Single-residue edits to a nanobody against a Catellatospora response regulator

The target was a response regulator from Catellatospora, or possibly one domain of it.

Target sequence: MPDRSPLRILLVEDDAGDALLVADALDTFGLAESIFHVEDGDQALTFLQDASSPRPDLVLLDLNLPRVSGHTVLSAVKNDQRLSTIPVVVFSTSSNPDDVQASYGSHANAYVVKPQDIDGYDEVIGAIYRFFDEIALRSPAPAA

Starting nanobody, numbered sequentially like the target: EVQLVESGGGLVQAGGSLRLSCVASGISIKNHFLAWYRQPPGNERDWVATIDGPVKFYADSVKGRFTVSRDNAKNTLYLQMNSLEPEDTATYYCWDGDEKIWGQGTLVTVSS

This is the structural model for those sequences.
């Protein structure tokens, strides 16, 4: 008896293997039709800025993207008044404190280092999903 | 009986620090989805921080000042609160999301 829509997630990830691991972890929560996957920063911005695209409840963002970097995507989202309320979780292989600090300075909602194995992906992705599904207030769409 | 019991609250001056503890009994909190909430006087209960495996989230108002942690050997959830401000005055509650239970709360008062 569902009382609300499944969580819509925009995954911004250029590595197909990593994208598959995230998708597989999320499939256990029934999100196969609610995961939107783009492979670079330009595609991410196009998706988010297109009013005909579904508005995501959460963006999972890799910093290491071709052409338009993840930092640029994060800044663009958080400086756009229509998009800034969408939570952005940075999901990156980097544990470099400079990357962490830059992401929080650009108003990332969390910084999560990619685990090294499949069980770690299930654990981390599950934890992110549970937080947003059970605790965080979802961003309402702006009035038309 | 399954219980969560908070302790460590008290009166502290602004700029000070406190560490809150939440001891679980009757269950293991290992691998549980755990959180701290706080209820300022006359207000609703607000979320403060979560810990779930290696993943932690913090409310914007406490980010950089508060740290959530867990000691599985002591079956205890902690909240380290630094650089306390009068706006942090509240009753702090721990919550276990797997068991869906609350602690009784511990009062923190931050004086200017």
């Amino acid at each position: 008896m569902p009382d609300r829509s499944p969580l819509r997630i925009l995954l911004v990830e250029d590595d197909a293997g990593d994208a598959l691991l995230v998708a597989d972890a999320l499939d256990t929560f029934g999100l196969a039709e609610s995961i939107f996957h783009v492979e670079d920063g330009d595609q991410a911005l196009t998706f988010l800025q297109d009013a005909s695209s579904p508005r995501p409840d959460l963006v999972l963002l890799d910093l290491n993207l071709p052409r338009v970097s993840g930092h640029t995507v994060l800044s663009a989202v958080k400086n756009d008044q229509r998009l800034s309320t969408i939570p952005v979780v940075v999901f990156s292989t980097s544990s470099n404190p400079d990357d962490v600090q830059a992401s929080y300075g650009s108003h990332a909602n969390a910084y999560v280092v990619k685990p090294q194995d499949i069980d770690g992906y299930d654990e981390v992705i599950g934890a992110i999903y549970r937080f947003f599904d059970e605790i965080a207030l979802r961003s309402p769409a702006p009035a038309a | 009986e399954v219980q969560l019991v908070e302790s460590g609250g008290g009166l502290v001056q602004a700029g000070g620090s406190l560490r809150l503890s939440c001891v679980a009994s009757g269950i293991s909190i290992k691998n549980h989805f755990l959180a701290w909430y706080r209820q300022p006087p006359g207000n609703e209960r607000d979320w403060v921080a979560t810990i779930d495996g290696p993943v932690k989230f913090y409310a914007d108002s406490v980010k950089g000042r508060f740290t959530v942690s867990r000691d599985n050997a002591k079956n205890t959830l902690y909240l380290q609160m630094n650089s306390l401000e009068p706006e942090d005055t509240a009753t702090y509650y721990c919550w276990d999301g797997d068991e869906k239970i609350w602690g009784q709360g511990t009062l923190v008062t931050v004086s200017s």

All structures were predicted, and the binding outcomes were computed from their interfaces rather than measured.

(1) F33L, in CDR1 of the starting nanobody, was expected to hurt binding severely. The phenylalanine had rested against target residues R130, F131, E134 and I135, all on one helix. Leucine kept these contacts except for F131, and binder F57 lost touch with target V89. The shorter, branched side chain may have fitted the helix surface poorly, though the contacts alone did not explain so large a penalty. The starting sequence remained the working design.

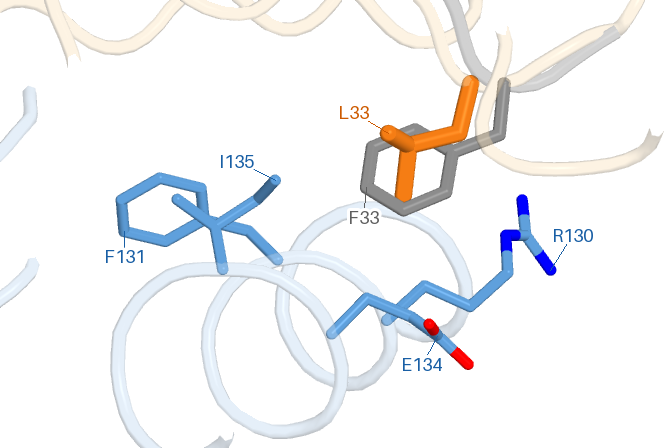
F33L beside target R130, F131, E134 and I135, with the old side chain in gray, the new one in orange and the target residues in blue. In every panel, a dashed line is a polar contact in that particular model; a bond that most other predictions lack is treated as absent in the text.

(2) G53F, in CDR2, was expected to hurt considerably. The glycine had only grazed target E123. Phenylalanine found no stable partner, and the neighbouring binder residue P54 lost its own contact with E123. Glycine permits backbone angles that other residues resist, so the edit may have distorted the loop. It was discarded.

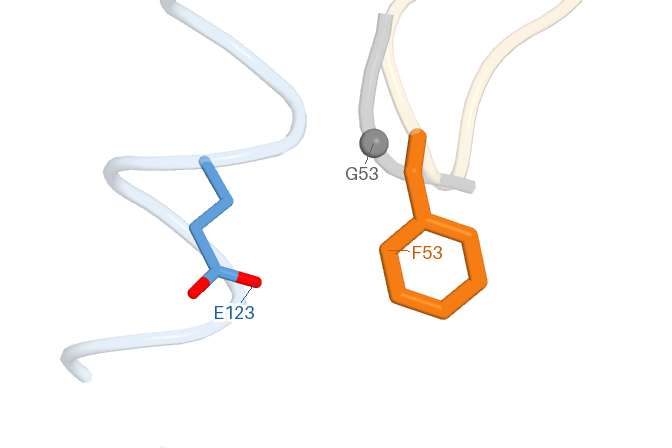
The G53F edit with target E123.

(3) The next candidate carried F33Y in CDR1, an edit expected to hurt badly. Tyrosine added only a hydroxyl to the ring that had lain against target R130, F131, E134 and I135, yet the nanobody could no longer be placed reliably on the target. The site may have had little room for a polar group on a rigid ring. The working design was unchanged.

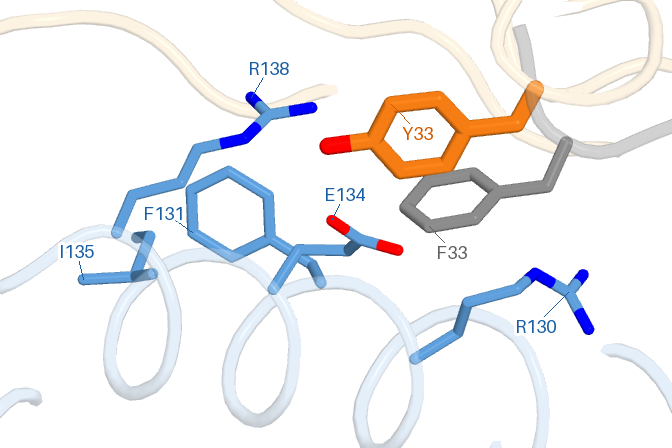
F33Y with target R130, F131, E134, I135 and R138.

(4) D52Y, in CDR2, was expected to hurt and was not kept. The aspartate had touched target A127 and formed a salt bridge with target R130. Tyrosine lay against both but offered no charge. The backbone of binder G97 gained a hydrogen bond to target R130, while binder K100 lost its salt bridge with target E134 and binder F57 lost target V89. The new hydrogen bond apparently did not make up for these losses.

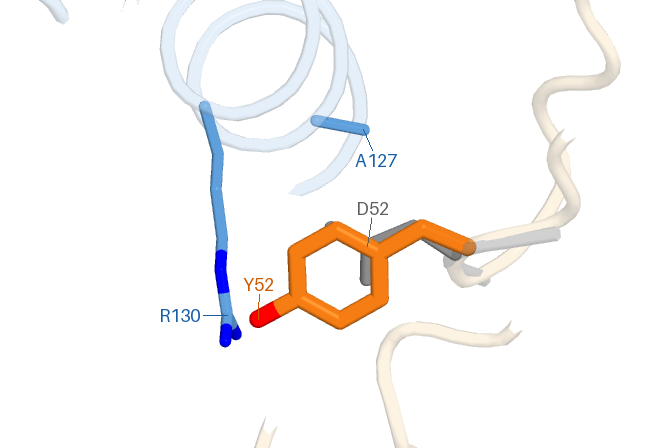
D52Y next to target A127 and R130.

(5) Another CDR2 edit, F57V, was expected to hurt greatly. The phenylalanine had reached into a hydrophobic patch formed by target V89, A110, I128, F131 and F132. With valine, the prediction gave no dependable binding arrangement. Valine is also hydrophobic but was probably too short to span the patch, which suggested that the ring served as an anchor. The working design retained F57.

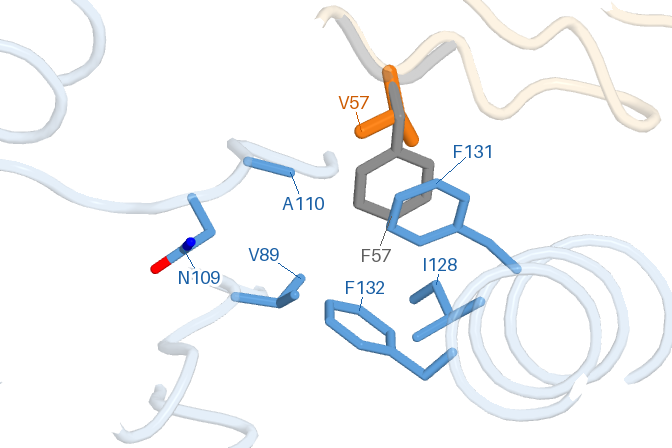
F57V laid onto the earlier design's pose, among target V89, N109, A110, I128, F131 and F132.

(6) In the same loop, V55Y was expected to hurt by a wide margin. The valine had sat among target V112, V124 and A127, small nonpolar residues from a strand and a helix. The candidate's position on the target was too uncertain to assign new contacts. A plausible reading was that a large, polar-tipped ring could not fit a space suited to valine. The edit was dropped.

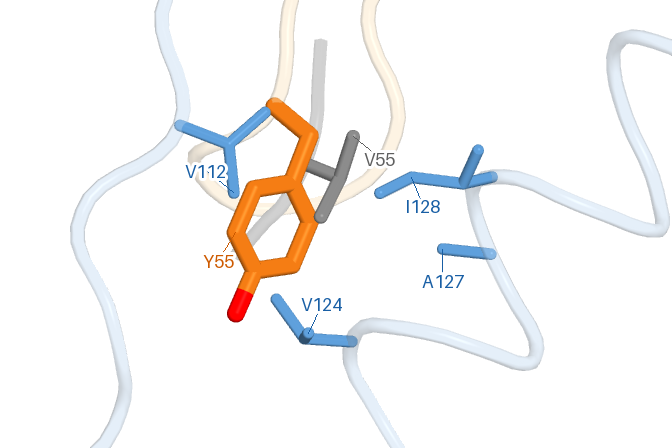
V55Y among target V112, V124, A127 and I128.

(7) The CDR2 edit D52P was expected to hurt sharply, and the working design stood. Whereas aspartate had contacted target A127 and paired with target R130, proline yielded no trustworthy model of the complex. Besides removing the charge, proline restricts the backbone and lacks an amide hydrogen, so it may have reshaped the loop carrying binder V55 and F57.

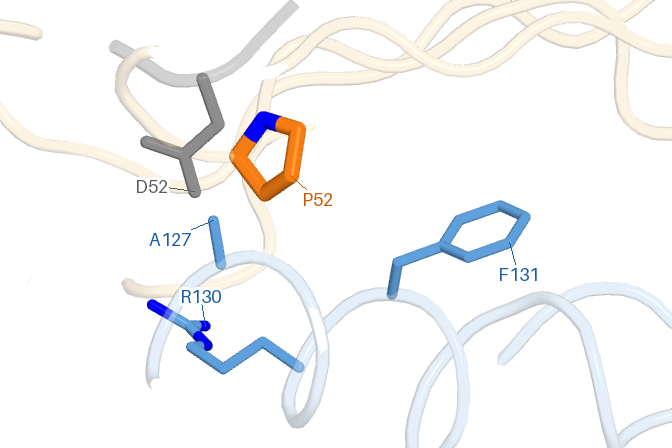
D52P with target A127, R130 and F131.

(8) T50V, in CDR2, was expected to help. Both threonine and valine lay against target F131 and I135. The two side chains are similar in shape, but valine has a methyl in place of the hydroxyl, which probably suited these nonpolar partners better. Elsewhere, binder K63 gained a hydrogen bond to the backbone of target N109, and binder F57 lost contact with target V89. This candidate became the working design.

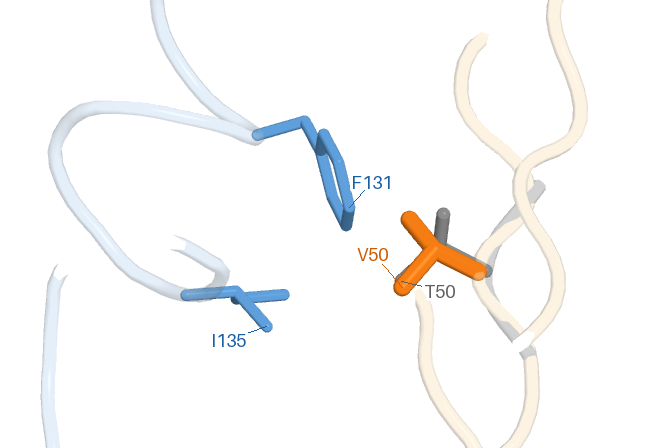
T50V beside target F131 and I135.

(9) G97A, in CDR3 of the new working design, was expected to hurt. Alanine, like glycine, made only marginal contact with target E134, and the differences appeared elsewhere. Binder K100 lost its salt bridge to target E134, binder W95 left target I135, and binder K63 lost its hydrogen bond to target N109. The added methyl may have shifted the loop and altered how the nanobody sat. The edit was not carried forward.

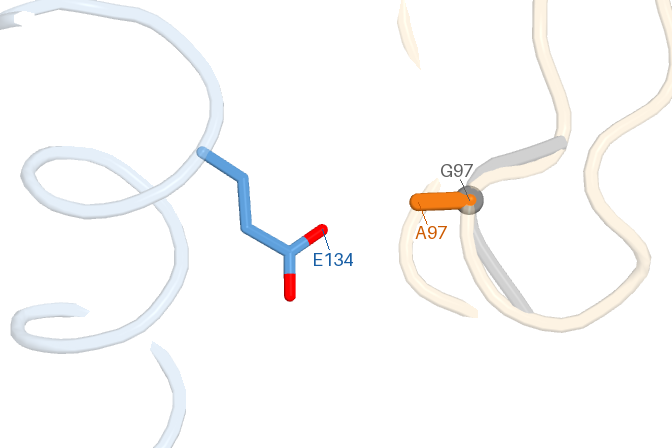
The G97A edit with target E134.

(10) At the same position, G97D was expected to hurt as well. Where glycine had merely brushed target E134, aspartate placed a negative charge near that acidic side chain, and binder W95 again lost target I135. Repulsion probably contributed, although the alanine result suggested that even a small neutral side chain was unwelcome. The working design kept its glycine.

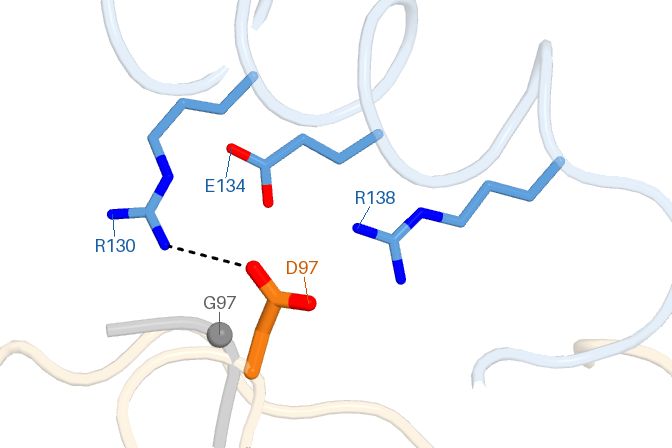
G97D with target R130, E134 and R138.

(11) F33K, in CDR1, was expected to hurt severely and was set aside. The ring's contacts with target R130, F131, E134 and I135 gave way to a complex that could not be modelled with confidence. Lysine might in principle have paired with target E134, but its charge was perhaps ill suited to a partly nonpolar site bordered by target R130.

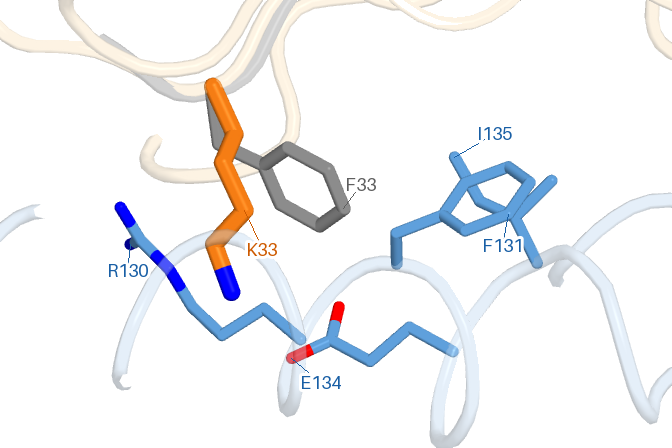
F33K laid onto the earlier design's pose, with target R130, F131, E134 and I135.

(12) Removing the same side chain with F33G was expected to hurt greatly. Glycine held none of the phenylalanine's contacts with target R130, F131, E134 and I135, and made no lasting ones of its own. The position appeared to need enough side chain to reach the helix. The working design stayed as it was.

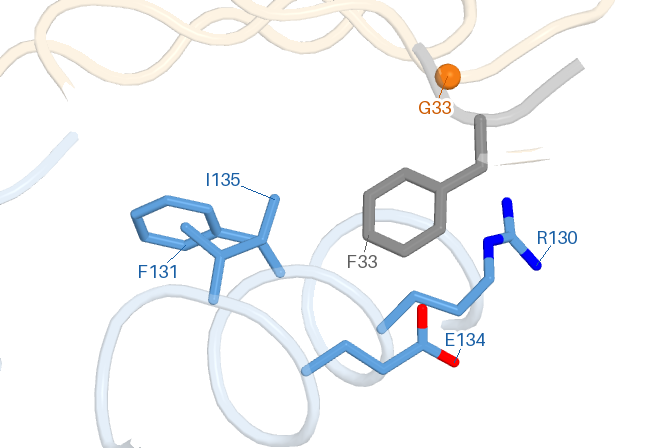
F33G beside target R130, F131, E134 and I135.

(13) D52F, in CDR2, was expected to hurt. Like tyrosine before it, phenylalanine touched target A127 and R130 without the aspartate's salt bridge, and the backbone of binder G97 gained a hydrogen bond to R130. Binder K100 again lost its pairing with target E134, and binder F57 lost target F132. The similar outcomes suggested that an aromatic ring here unsettled other contacts, with or without a hydroxyl. The aspartate was retained.

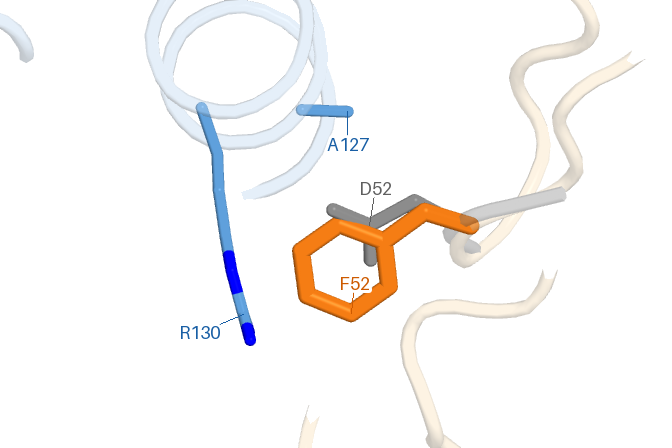
D52F next to target A127 and R130.

(14) F33Y, now made with binder V50 in place, was once more expected to hurt badly. This time the complex could be modelled: tyrosine kept target R130, E134 and I135 but not F131, and binder W95 lost target I135. A large penalty in both backgrounds pointed to the tyrosine itself as a poor fit, and the edit was again discarded.

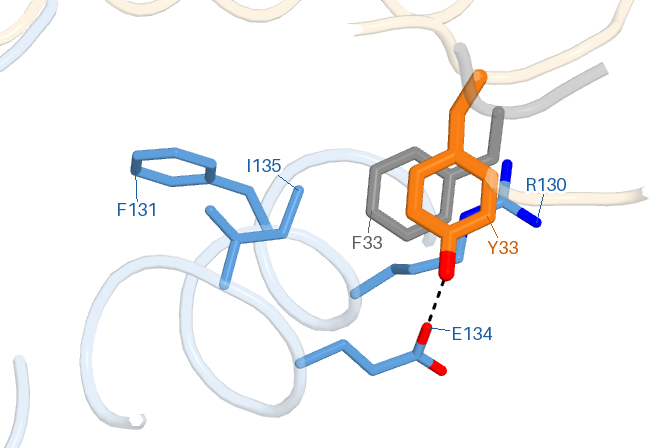
F33Y with target R130, F131, E134 and I135.

(15) The CDR1 edit F33W was expected to hurt considerably. Tryptophan retained the phenylalanine's contacts with target R130 and I135 but lost F131 and E134, and binder W95 also parted from target I135. The larger ring system thus touched less of the helix, possibly because it could not settle into the available space. The working design did not change.

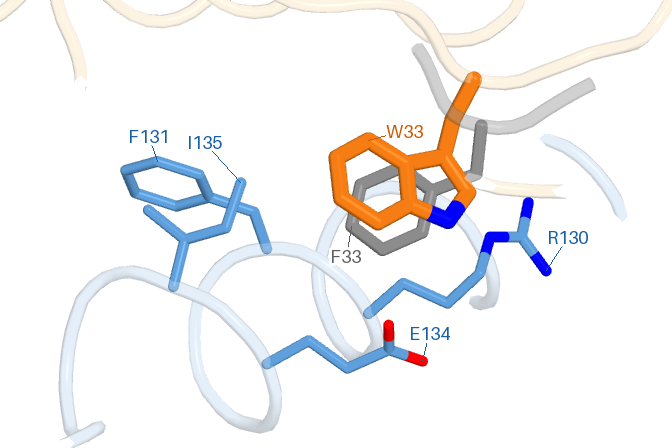
F33W beside target R130, F131, E134 and I135.

(16) F33M, at the same position, was expected to help. Methionine lay against target R130, E134 and I135, without the phenylalanine's contact with F131. Binder D52 lost its salt bridge to target R130, and the positive charge of binder K100 came near that arginine. These changes did not explain the gain. One possibility was that a flexible, unbranched, nonpolar chain followed the helix surface better than the rings or leucine, while avoiding lysine's charge. The edit joined T50V in the working design.

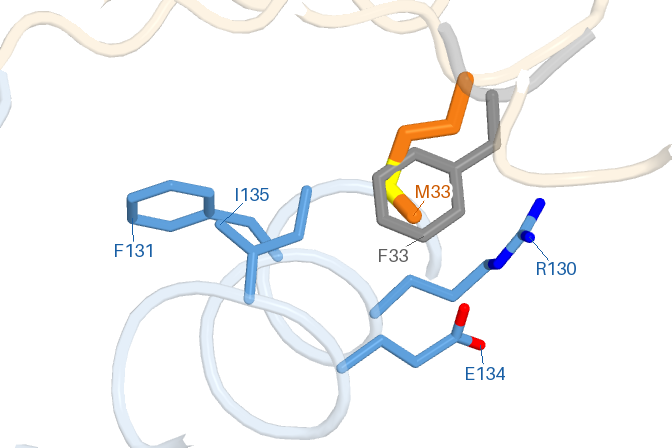
F33M with target R130, F131, E134 and I135.

(17) V50T, which restored the original CDR2 residue alongside binder M33, was expected to hurt. Threonine touched target F131 and I135 just as valine had. Binder K100 no longer sat close to target R130, but any relief from repulsion was apparently insufficient. Valine was thus preferred with either phenylalanine or methionine at binder position 33, consistent with a nonpolar site, and it was kept.

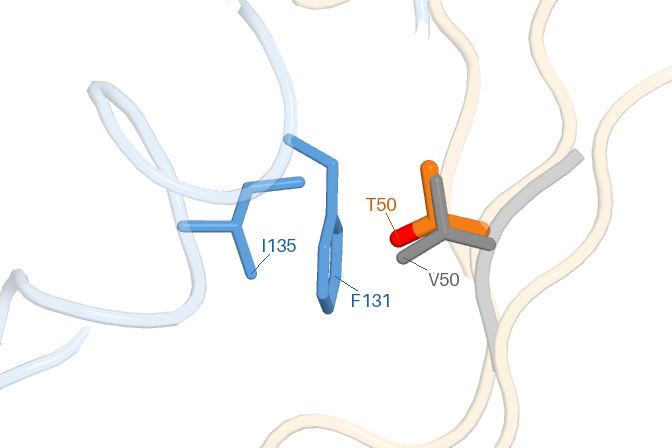
V50T beside target F131 and I135.

The best design overall was F33M+T50V, which was predicted to bind better than the starting nanobody and had a confidently modelled interface.

Final sequence: EVQLVESGGGLVQAGGSLRLSCVASGISIKNHMLAWYRQPPGNERDWVAVIDGPVKFYADSVKGRFTVSRDNAKNTLYLQMNSLEPEDTATYYCWDGDEKIWGQGTLVTVSS

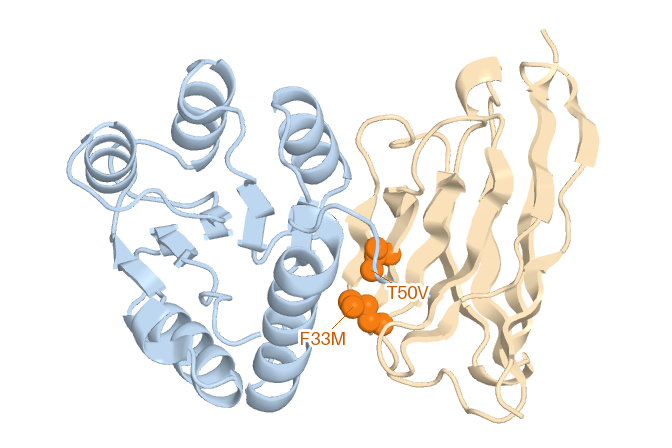
The whole final complex, with the target in pale blue, the binder in pale orange and the side chains changed by F33M+T50V as orange spheres.

The predictions favored a binder that covered target F131, I135 and the adjoining hydrophobic surface with closely fitted nonpolar side chains. Binder W47 and V50 met target F131 and I135, with valine preferred to threonine at position 50. The large ring of binder F57 spanned target A110, I128, F131 and F132, and the compact binder V55 fitted against target V112, V124 and A127. At binder position 33, methionine was favored, followed by phenylalanine. Hydrophobicity alone was not enough there, since leucine and tryptophan were strongly disfavored, as were tyrosine, lysine and glycine.

Around this core, the final model paired binder D98 with target R130 and binder K100 with target E134, while binder K63 hydrogen-bonded to the backbone of target A108 and N109. Binder Y37, W95 and W102 lay along the target's C-terminal tail, with W95 also touching target I135. None of these binder positions, nor W47, was edited, so their importance was inferred from contacts alone. The predictions also favored keeping glycine at binder positions 53 and 97 and aspartate at 52, although the aspartate's salt bridge was absent from the final model. They disfavored a ring or proline at binder position 52, a bulky ring at 53 or 55, a small side chain at 57, and alanine or a negative charge at 97.